Target, an AMIN domain-containing protein from Pseudobdellovibrionaceae: MIKILGALLLPLMLQAALPPAQKIQKSLIVDQGAISGGIAGNGFSMLKMQLVSMPNVKMERYIFDIGDLRGKKIKGLPGFYHVQLVKNPPQMVIDFSQMPVSRVFENDLTKTIKKSVLVSSGKLISDPTDKTLTMVLNLKKPGKMKVMQVKGEKDTSKLVVDLY

Starting minibinder: MTLRELRERAARLAGATFEEVPSADDEDAVFVFRGPDSGATAEQWRRLRDLVREMMREFRRERRR

Backbone model:
């Protein structure tokens, strides 16, 4: 029984060292709606975007590294984020508040989503007046999402979006 | 702002129901909004985003005092 906890649960237990996180993770899956979190700050930058495909669970994980305006690592939570998933048209919209700076450009996004089987196209929109960075991912069909935030410690703060 | 007020505003702005994910640290809190089957407009979701930002600042300030 306890030995089964090792395969998937160990990484989650290390980070979430809190028993309720396992049961609550099911409630974090959203097929239409939004997930928000993060903190206020003096400004943030997008450092890196990665796609990790997990075909055994039919999932794509998008990892966003978040830094300060100078591109340095930050401890703690990422800046305010709002991840929206809609069905018609099937689309994921990721809003990063107070993020006027990005080291991820639209052609980086395009290269990344070429590897995706769930996303058909994407756009990256910067609004210098509103100081937001918006990523729009057009989906091949209606999807589900889970959103996680990773506090920066040794590595920088991250937003993690699992798309199913 | 209180969690009850957030639920009422989320319903008005986007037809959304609200759920707070428990956390040992209130900074780690994540807020889940589930929309109605008919969906909300992009403007309604954007207004919800702005409301959630304001609420998170107030919520975290009160929890820390």
């Amino acid at each position: 029984m306890i030995k089964i906890l090792g395969a998937l649960l160990l990484p989650l237990m290390l980070q979430a060292a809190l028993p309720p996180a396992q049961k609550i993770q099911k409630s974090l899956i959203v097929d239409q709606g939004a997930i928000s979190g993060g903190i206020a700050g003096n400004g943030f930058s997008m450092l890196k975007m990665q796609l990790v495909s997990m075909p055994n669970v039919k999932m794509e994980r998008y990892i966003f590294d978040i830094g300060d305006l100078r591109g340095k690592k930050i401890k703690g939570l990422p800046g305010f984020y709002h991840v929206q998933l809609v069905k018609n048209p099937p689309q994921m919209v990721i809003d990063f508040s107070q993020m006027p700076v990005s080291r991820v450009f639209e052609n980086d996004l395009t290269k990344t989503i070429k590897k995706s089987v769930l996303v058909s196209s994407g756009k990256l929109i910067s609004d210098p007046t509103d100081k937001t960075l918006t990523m729009v991912l057009n989906l091949k069909k209606p999807g589900k999402m889970k959103v996680m935030q990773v506090k920066g410690e040794k590595d920088t703060s991250k937003l993690v979006v699992d798309l199913y | 702002m209180t969690l009850r007020e957030l639920r009422e505003r989320a319903a008005r702005l986007a037809g959304a129901t609200f759920e707070e994910v428990p956390s040992a640290d209130d900074e780690d809190a994540v807020f889940v909004f589930r929309g109605p089957d008919s969906g909300a407009t992009a403007e309604q979701w954007r207004r919800l985003r702005d409301l959630v930002r304001e609420m998170m600042r107030e919520f975290r300030r009160e929890r820390r005092r």

The site centres on the target's strand from Gly33 to Gly37, which pairs with the binder's second strand. Beside it, the binder's second helix covers a surface bearing target Phe80, His82 and Asp95, while an acidic binder loop reaches target Lys151. All structures and outcomes here come from computation, with nothing measured at the bench. Each candidate alters the template, meaning the best binder so far.

## Candidate 1

Predicted engagement of the target wanes sharply with Glu19Thr/Val30Ala/Phe33His/Arg46Phe. No reliable pose emerges. In the template, Val30 rests on target Gln149, Phe33 pairs with target Ala34, and Arg46 forms a salt bridge with target Asp130. Losing hydrophobic bulk and a charge together may be too much.

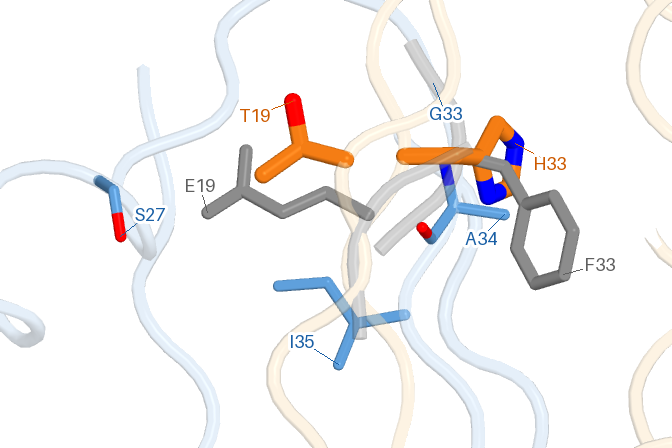
Phe33His and Glu19Thr overlaid on the earlier pose near target Ser27 and Ala34, with old side chains gray, new ones orange and target residues blue. These views use one predicted model apiece and draw its polar contacts as dashes; the text follows the consensus of the predictions, so the two can differ.

## Candidate 2

In the Asp28Glu/Pro36Ala/Val52Ala/Met56Leu variant, the binder's modelled hold is stronger. The longer Glu28 keeps the loop's bonds to target Gln149 and Lys151 and also reaches target Leu77. On the helix, Leu56 stays against target Gly37 and Phe80, while both new alanines make only glancing contact. The credit cannot be divided, and all four enter the template.

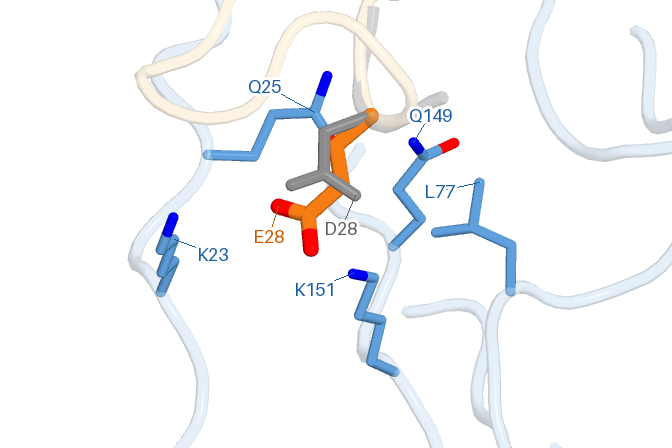
Asp28Glu beside target Leu77, Gln149 and Lys151.

## Candidate 3

Our model suggests that Ala16Val/Val30Arg/Phe31Ile enhances recognition of the target. On the pairing strand, Val30 lay against target Ile35; Arg30 stretches to target Gln149 and hydrogen-bonds to the backbone of target Val147, a plausible source of the gain. Ile31 preserves the backbone pairing with target Ser36, and Val16 makes no lasting contact. All three carry forward.

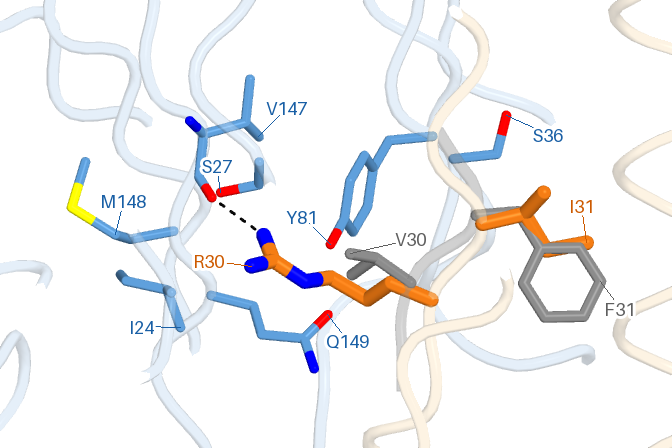
Val30Arg and Phe31Ile near target Ser36, Val147 and Gln149.

## Candidate 4

The sequence containing Arg34Gln/Leu48Tyr/Arg49Asn is predicted to bind far more loosely. It finds no dependable pose. Arg34 only grazed the target here, but on the helix, Leu48 and Arg49 both touched target His82, and Arg49 paired with target Asp95. Short, neutral asparagine cannot replace that salt bridge.

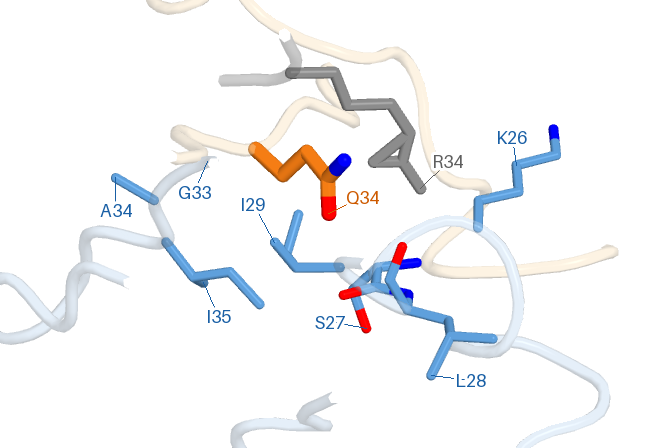
Arg34Gln overlaid on the earlier pose near target Ser27, Leu28 and Ile29.

## Candidate 5

With Asp25Ala/Arg30Glu/Arg60Lys, the modelled complex seems much more loosely bound. The pose shifts, and Ala25 gives up the loop's salt bridge to target Lys151. Glu30, unable to donate a hydrogen bond to the target's Val147 backbone, turns to target Tyr81. Lys60 keeps the bond to target Gly38, making it the least obvious culprit.

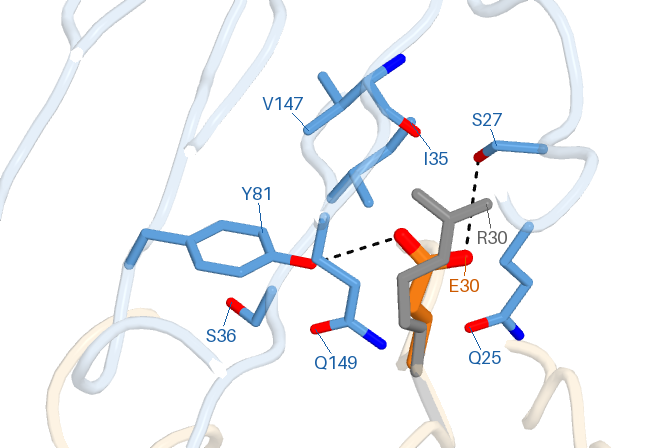
Arg30Glu among target Tyr81, Val147 and Gln149.

## Candidate 6

Relative to the template, Ala40Tyr/Thr41Asp is predicted to bind better. Neither loop position had a steady contact, and now Tyr40 merely brushes target Gln32. Binder Gly35 gains a backbone hydrogen bond to that glutamine, so the benefit may come indirectly through loop shape. Both changes stay.

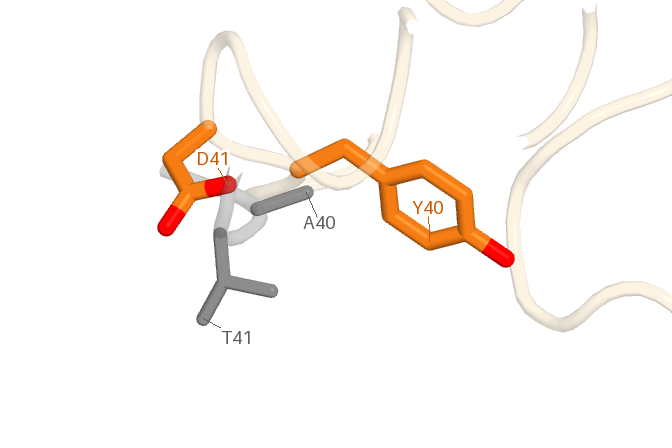
Ala40Tyr and Thr41Asp, with no target residue close enough to draw.

## Candidate 7

Computed engagement by the Val16Ala/Arg30Glu/Ser38Pro variant falls steeply. Glu30 again trades target Val147 for Tyr81, and again the pose moves, taking binder Trp45 off target Gln32 and Gly33. The loop positions 16 and 38 had little or no contact. The repeat casts suspicion on Glu30, though proline could also distort its loop.

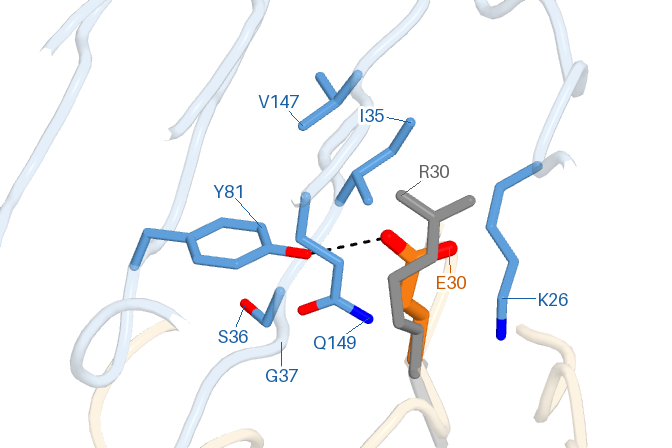
Arg30Glu near target Ile35, Tyr81 and Val147.

## Candidate 8

In the Glu27Leu/Ile31Val/Phe33Gly variant, the predicted hold is far weaker. No trustworthy pose forms. Glu27 had leaned on target Ile39, while Ile31 and Phe33 paired with target Ser36 and Ala34. Glycine can still make backbone bonds, but its flexibility may undermine the strand that presents them.

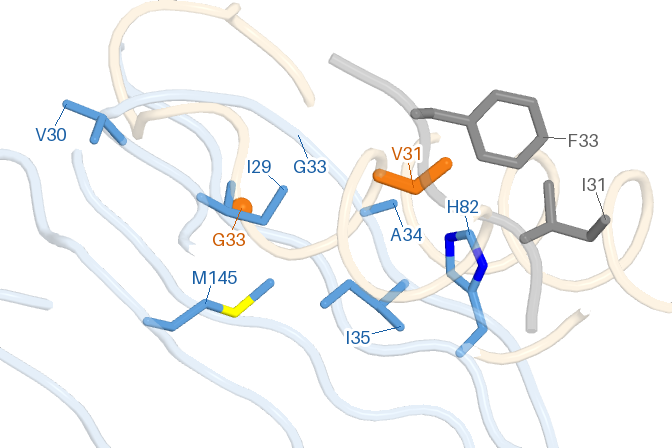
Phe33Gly and Ile31Val overlaid on the earlier pose near target Ala34 and Ile35.

## Candidate 9

Our model suggests that Val21Ile/Ile31Lys/Arg60Leu severely hinders recognition. The binder's placement is uncertain. Val21 had no steady contact, but Lys31 puts a charge at a hydrophobic position on the pairing strand, and Leu60's side chain cannot bond to the target's Gly38 backbone as arginine's did.

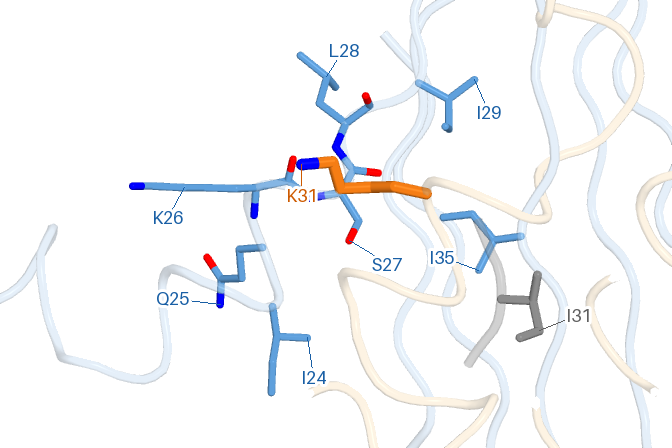
Ile31Lys overlaid on the earlier pose near target Ser27, Leu28 and Ile35.

## Candidate 10

The sequence containing Ala29Ser/Ala42Gln/Ala52Leu/Leu56Val is expected to bind much more loosely. The pose shifts, and position 42 loses its backbone bond to target Gln84. Shorter Val56 keeps target Phe80 but loses Gly37, while positions 29 and 52 remain marginal. Reshaping the helix face may have unseated it.

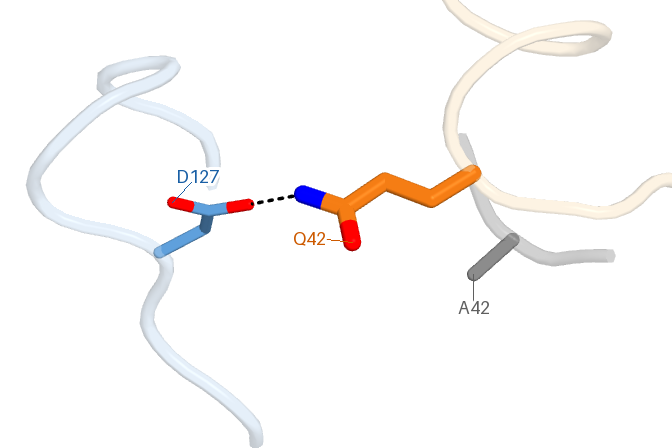
Ala42Gln near target Asp127, with the old binder overlaid on the new pose.

## Candidate 11

With Ser23Gly, the predicted complex seems more tightly bound. This loop position has no steady target contact before or after, although binder Arg34 gains a hydrogen bond to the target's Ile29 backbone. Glycine may let the loop relax, but the contacts leave the cause open. It joins the template.

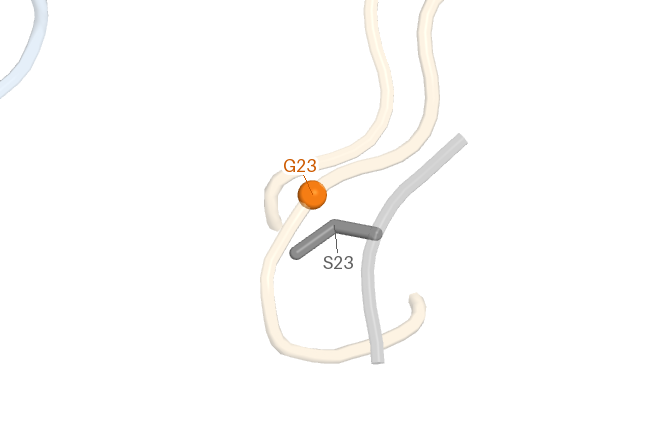
Ser23Gly, with no target residue close enough to draw.

## Candidate 12

Relative to the template, Arg60Tyr is predicted to bind far worse. Near the helix's end, tyrosine settles against target Ile39 and Leu77 but forfeits the hydrogen bond to target Gly38. Binder Glu27 loses target Ile39, and binder Glu28 its bond to target Gln149. This lone change suggests that the ring's new packing comes at the acidic loop's expense.

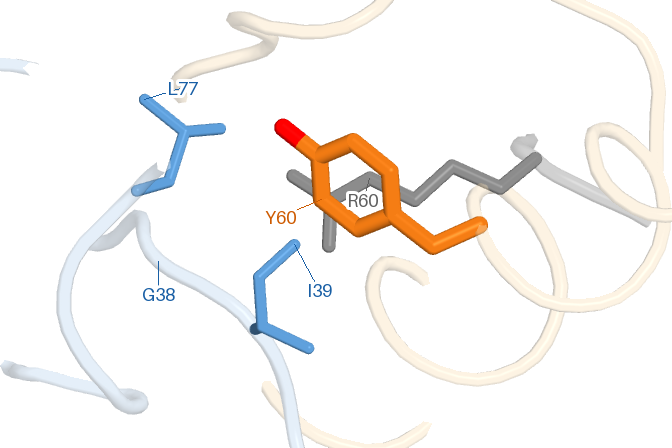
Arg60Tyr beside target Gly38, Ile39 and Leu77.

## Candidate 13

Modelled engagement drops sharply with Arg30Phe/Leu48Phe/Arg49Leu/Arg53Ser. No convincing pose remains. Leu48 only skimmed target His82, but the three arginines supplied hydrogen bonds to target Val147 and Ser97 and salt bridges to target Asp95 and Asp130. Hydrophobic or short replacements seem ill suited to those polar partners.

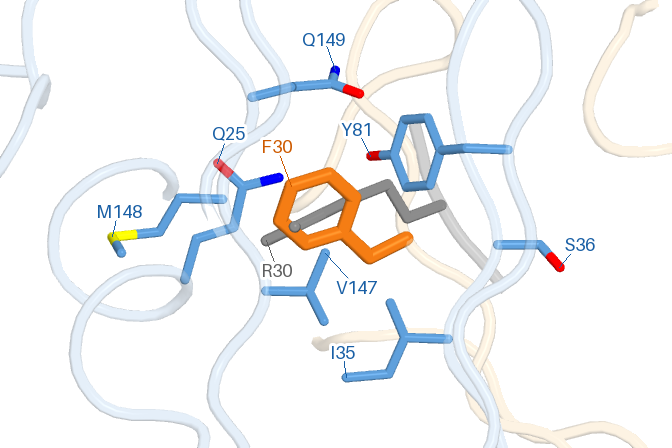
Arg30Phe near target Tyr81, Val147 and Gln149.

## Candidate 14

In the Glu19Asp/Arg34Ile/Leu56Ile variant, the computed hold is much weaker. Ile34 touches target Val30 but surrenders arginine's bonds to the backbone of target Ser27 and Ile29, and the adjoining binder loop loses bonds to target Gln32. Ile56 retains leucine's contacts and position 19 was peripheral, so position 34 is the likelier cause.

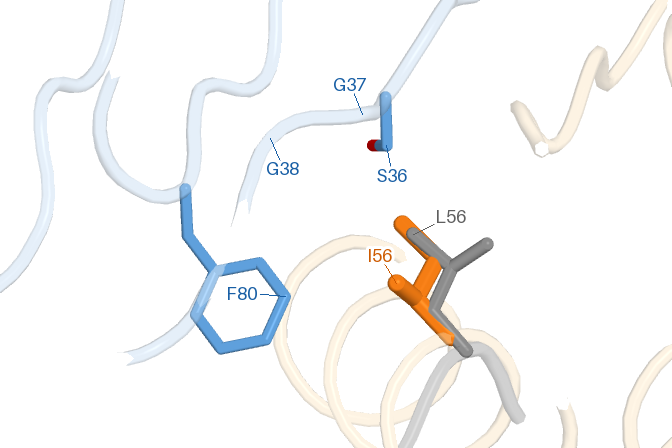
Leu56Ile against target Ser36, Gly37 and Phe80.

## Candidate 15

Our model suggests that Leu48Phe/Arg49Asp/Leu56Phe greatly hinders recognition. Asp49 hydrogen-bonds to target His82, but replaces a positive charge that paired with target Asp95 and Asp130, probably introducing repulsion. The pose shifts, Phe48 finds no steady partner, and Phe56 keeps target Phe80 while losing Gly37.

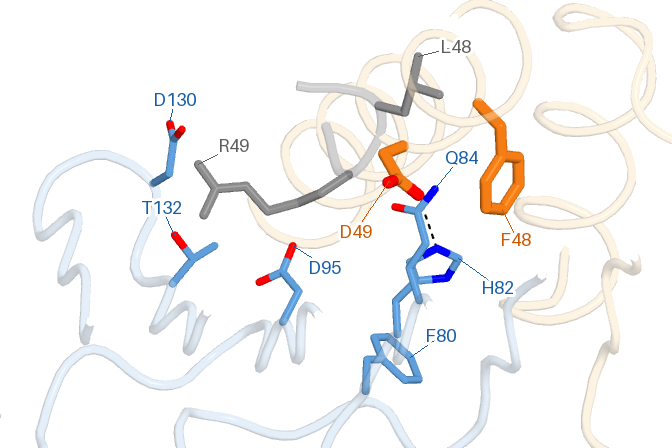
Arg49Asp and Leu48Phe near target His82, Asp95 and Asp130.

## Candidate 16

The sequence containing Arg30Gln/Ile31Leu is predicted to bind far more loosely. Gln30 still bonds to target Val147 and adds Tyr81, but leaves Gln149. Leu31 keeps the strand pairing, while binder Arg46 loses its salt bridge to target Asp95. These modest differences don't fully explain so large a drop.

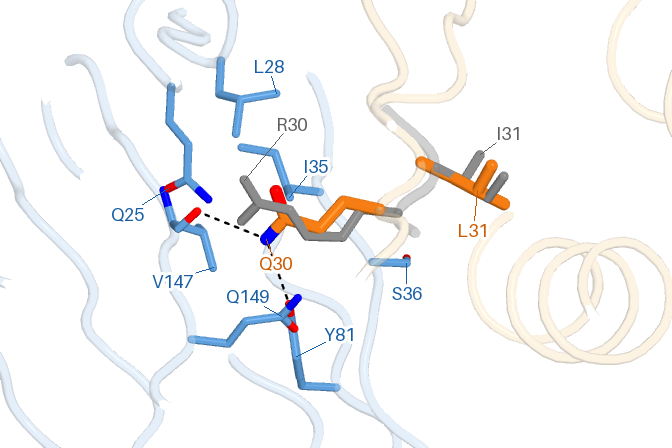
Arg30Gln and Ile31Leu near target Ser36, Tyr81, Val147 and Gln149.

## What the target wants

Candidate 11 is the best overall, with a confidently modelled interface and far better predicted binding than the starting design: MTLRELRERAARLAGVTFEEVPGADDEEARIVFRGADSGYDAEQWRRLRDLAREMLREFRRERRR

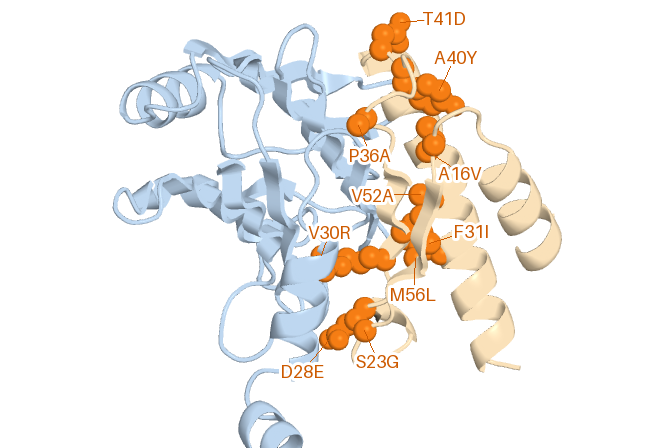
The final complex, with the target pale blue, the binder pale orange and side chains that differ from the start as orange spheres.

The predictions favor a firm binder strand along target Ala34 to Ser36, with hydrophobic Ile31, Val32 and Phe33 flanked by Arg30 and Arg34, whose long side chains reach the target's backbone. They also favor acidic binder residues at 25 and 28, facing target Lys151.

On the binder's helix, the preferred pattern is Trp45 over target Gln84 and Val86, arginines at 46 and 49 for the acidic patch around target Asp95, Arg53 for target Ser97, Leu56 against target Phe80, and Arg60 for the target's Gly38 backbone. Loop changes at 23 and at 40 and 41 together appear to help with little direct contact.

The predictions discourage acids at 30 or 49, glycine or lysine within the strand's hydrophobic stretch, and trading the arginines for hydrophobic residues. Of these warnings, only tyrosine at 60 was tested alone; the rest are inferred from changes made in groups.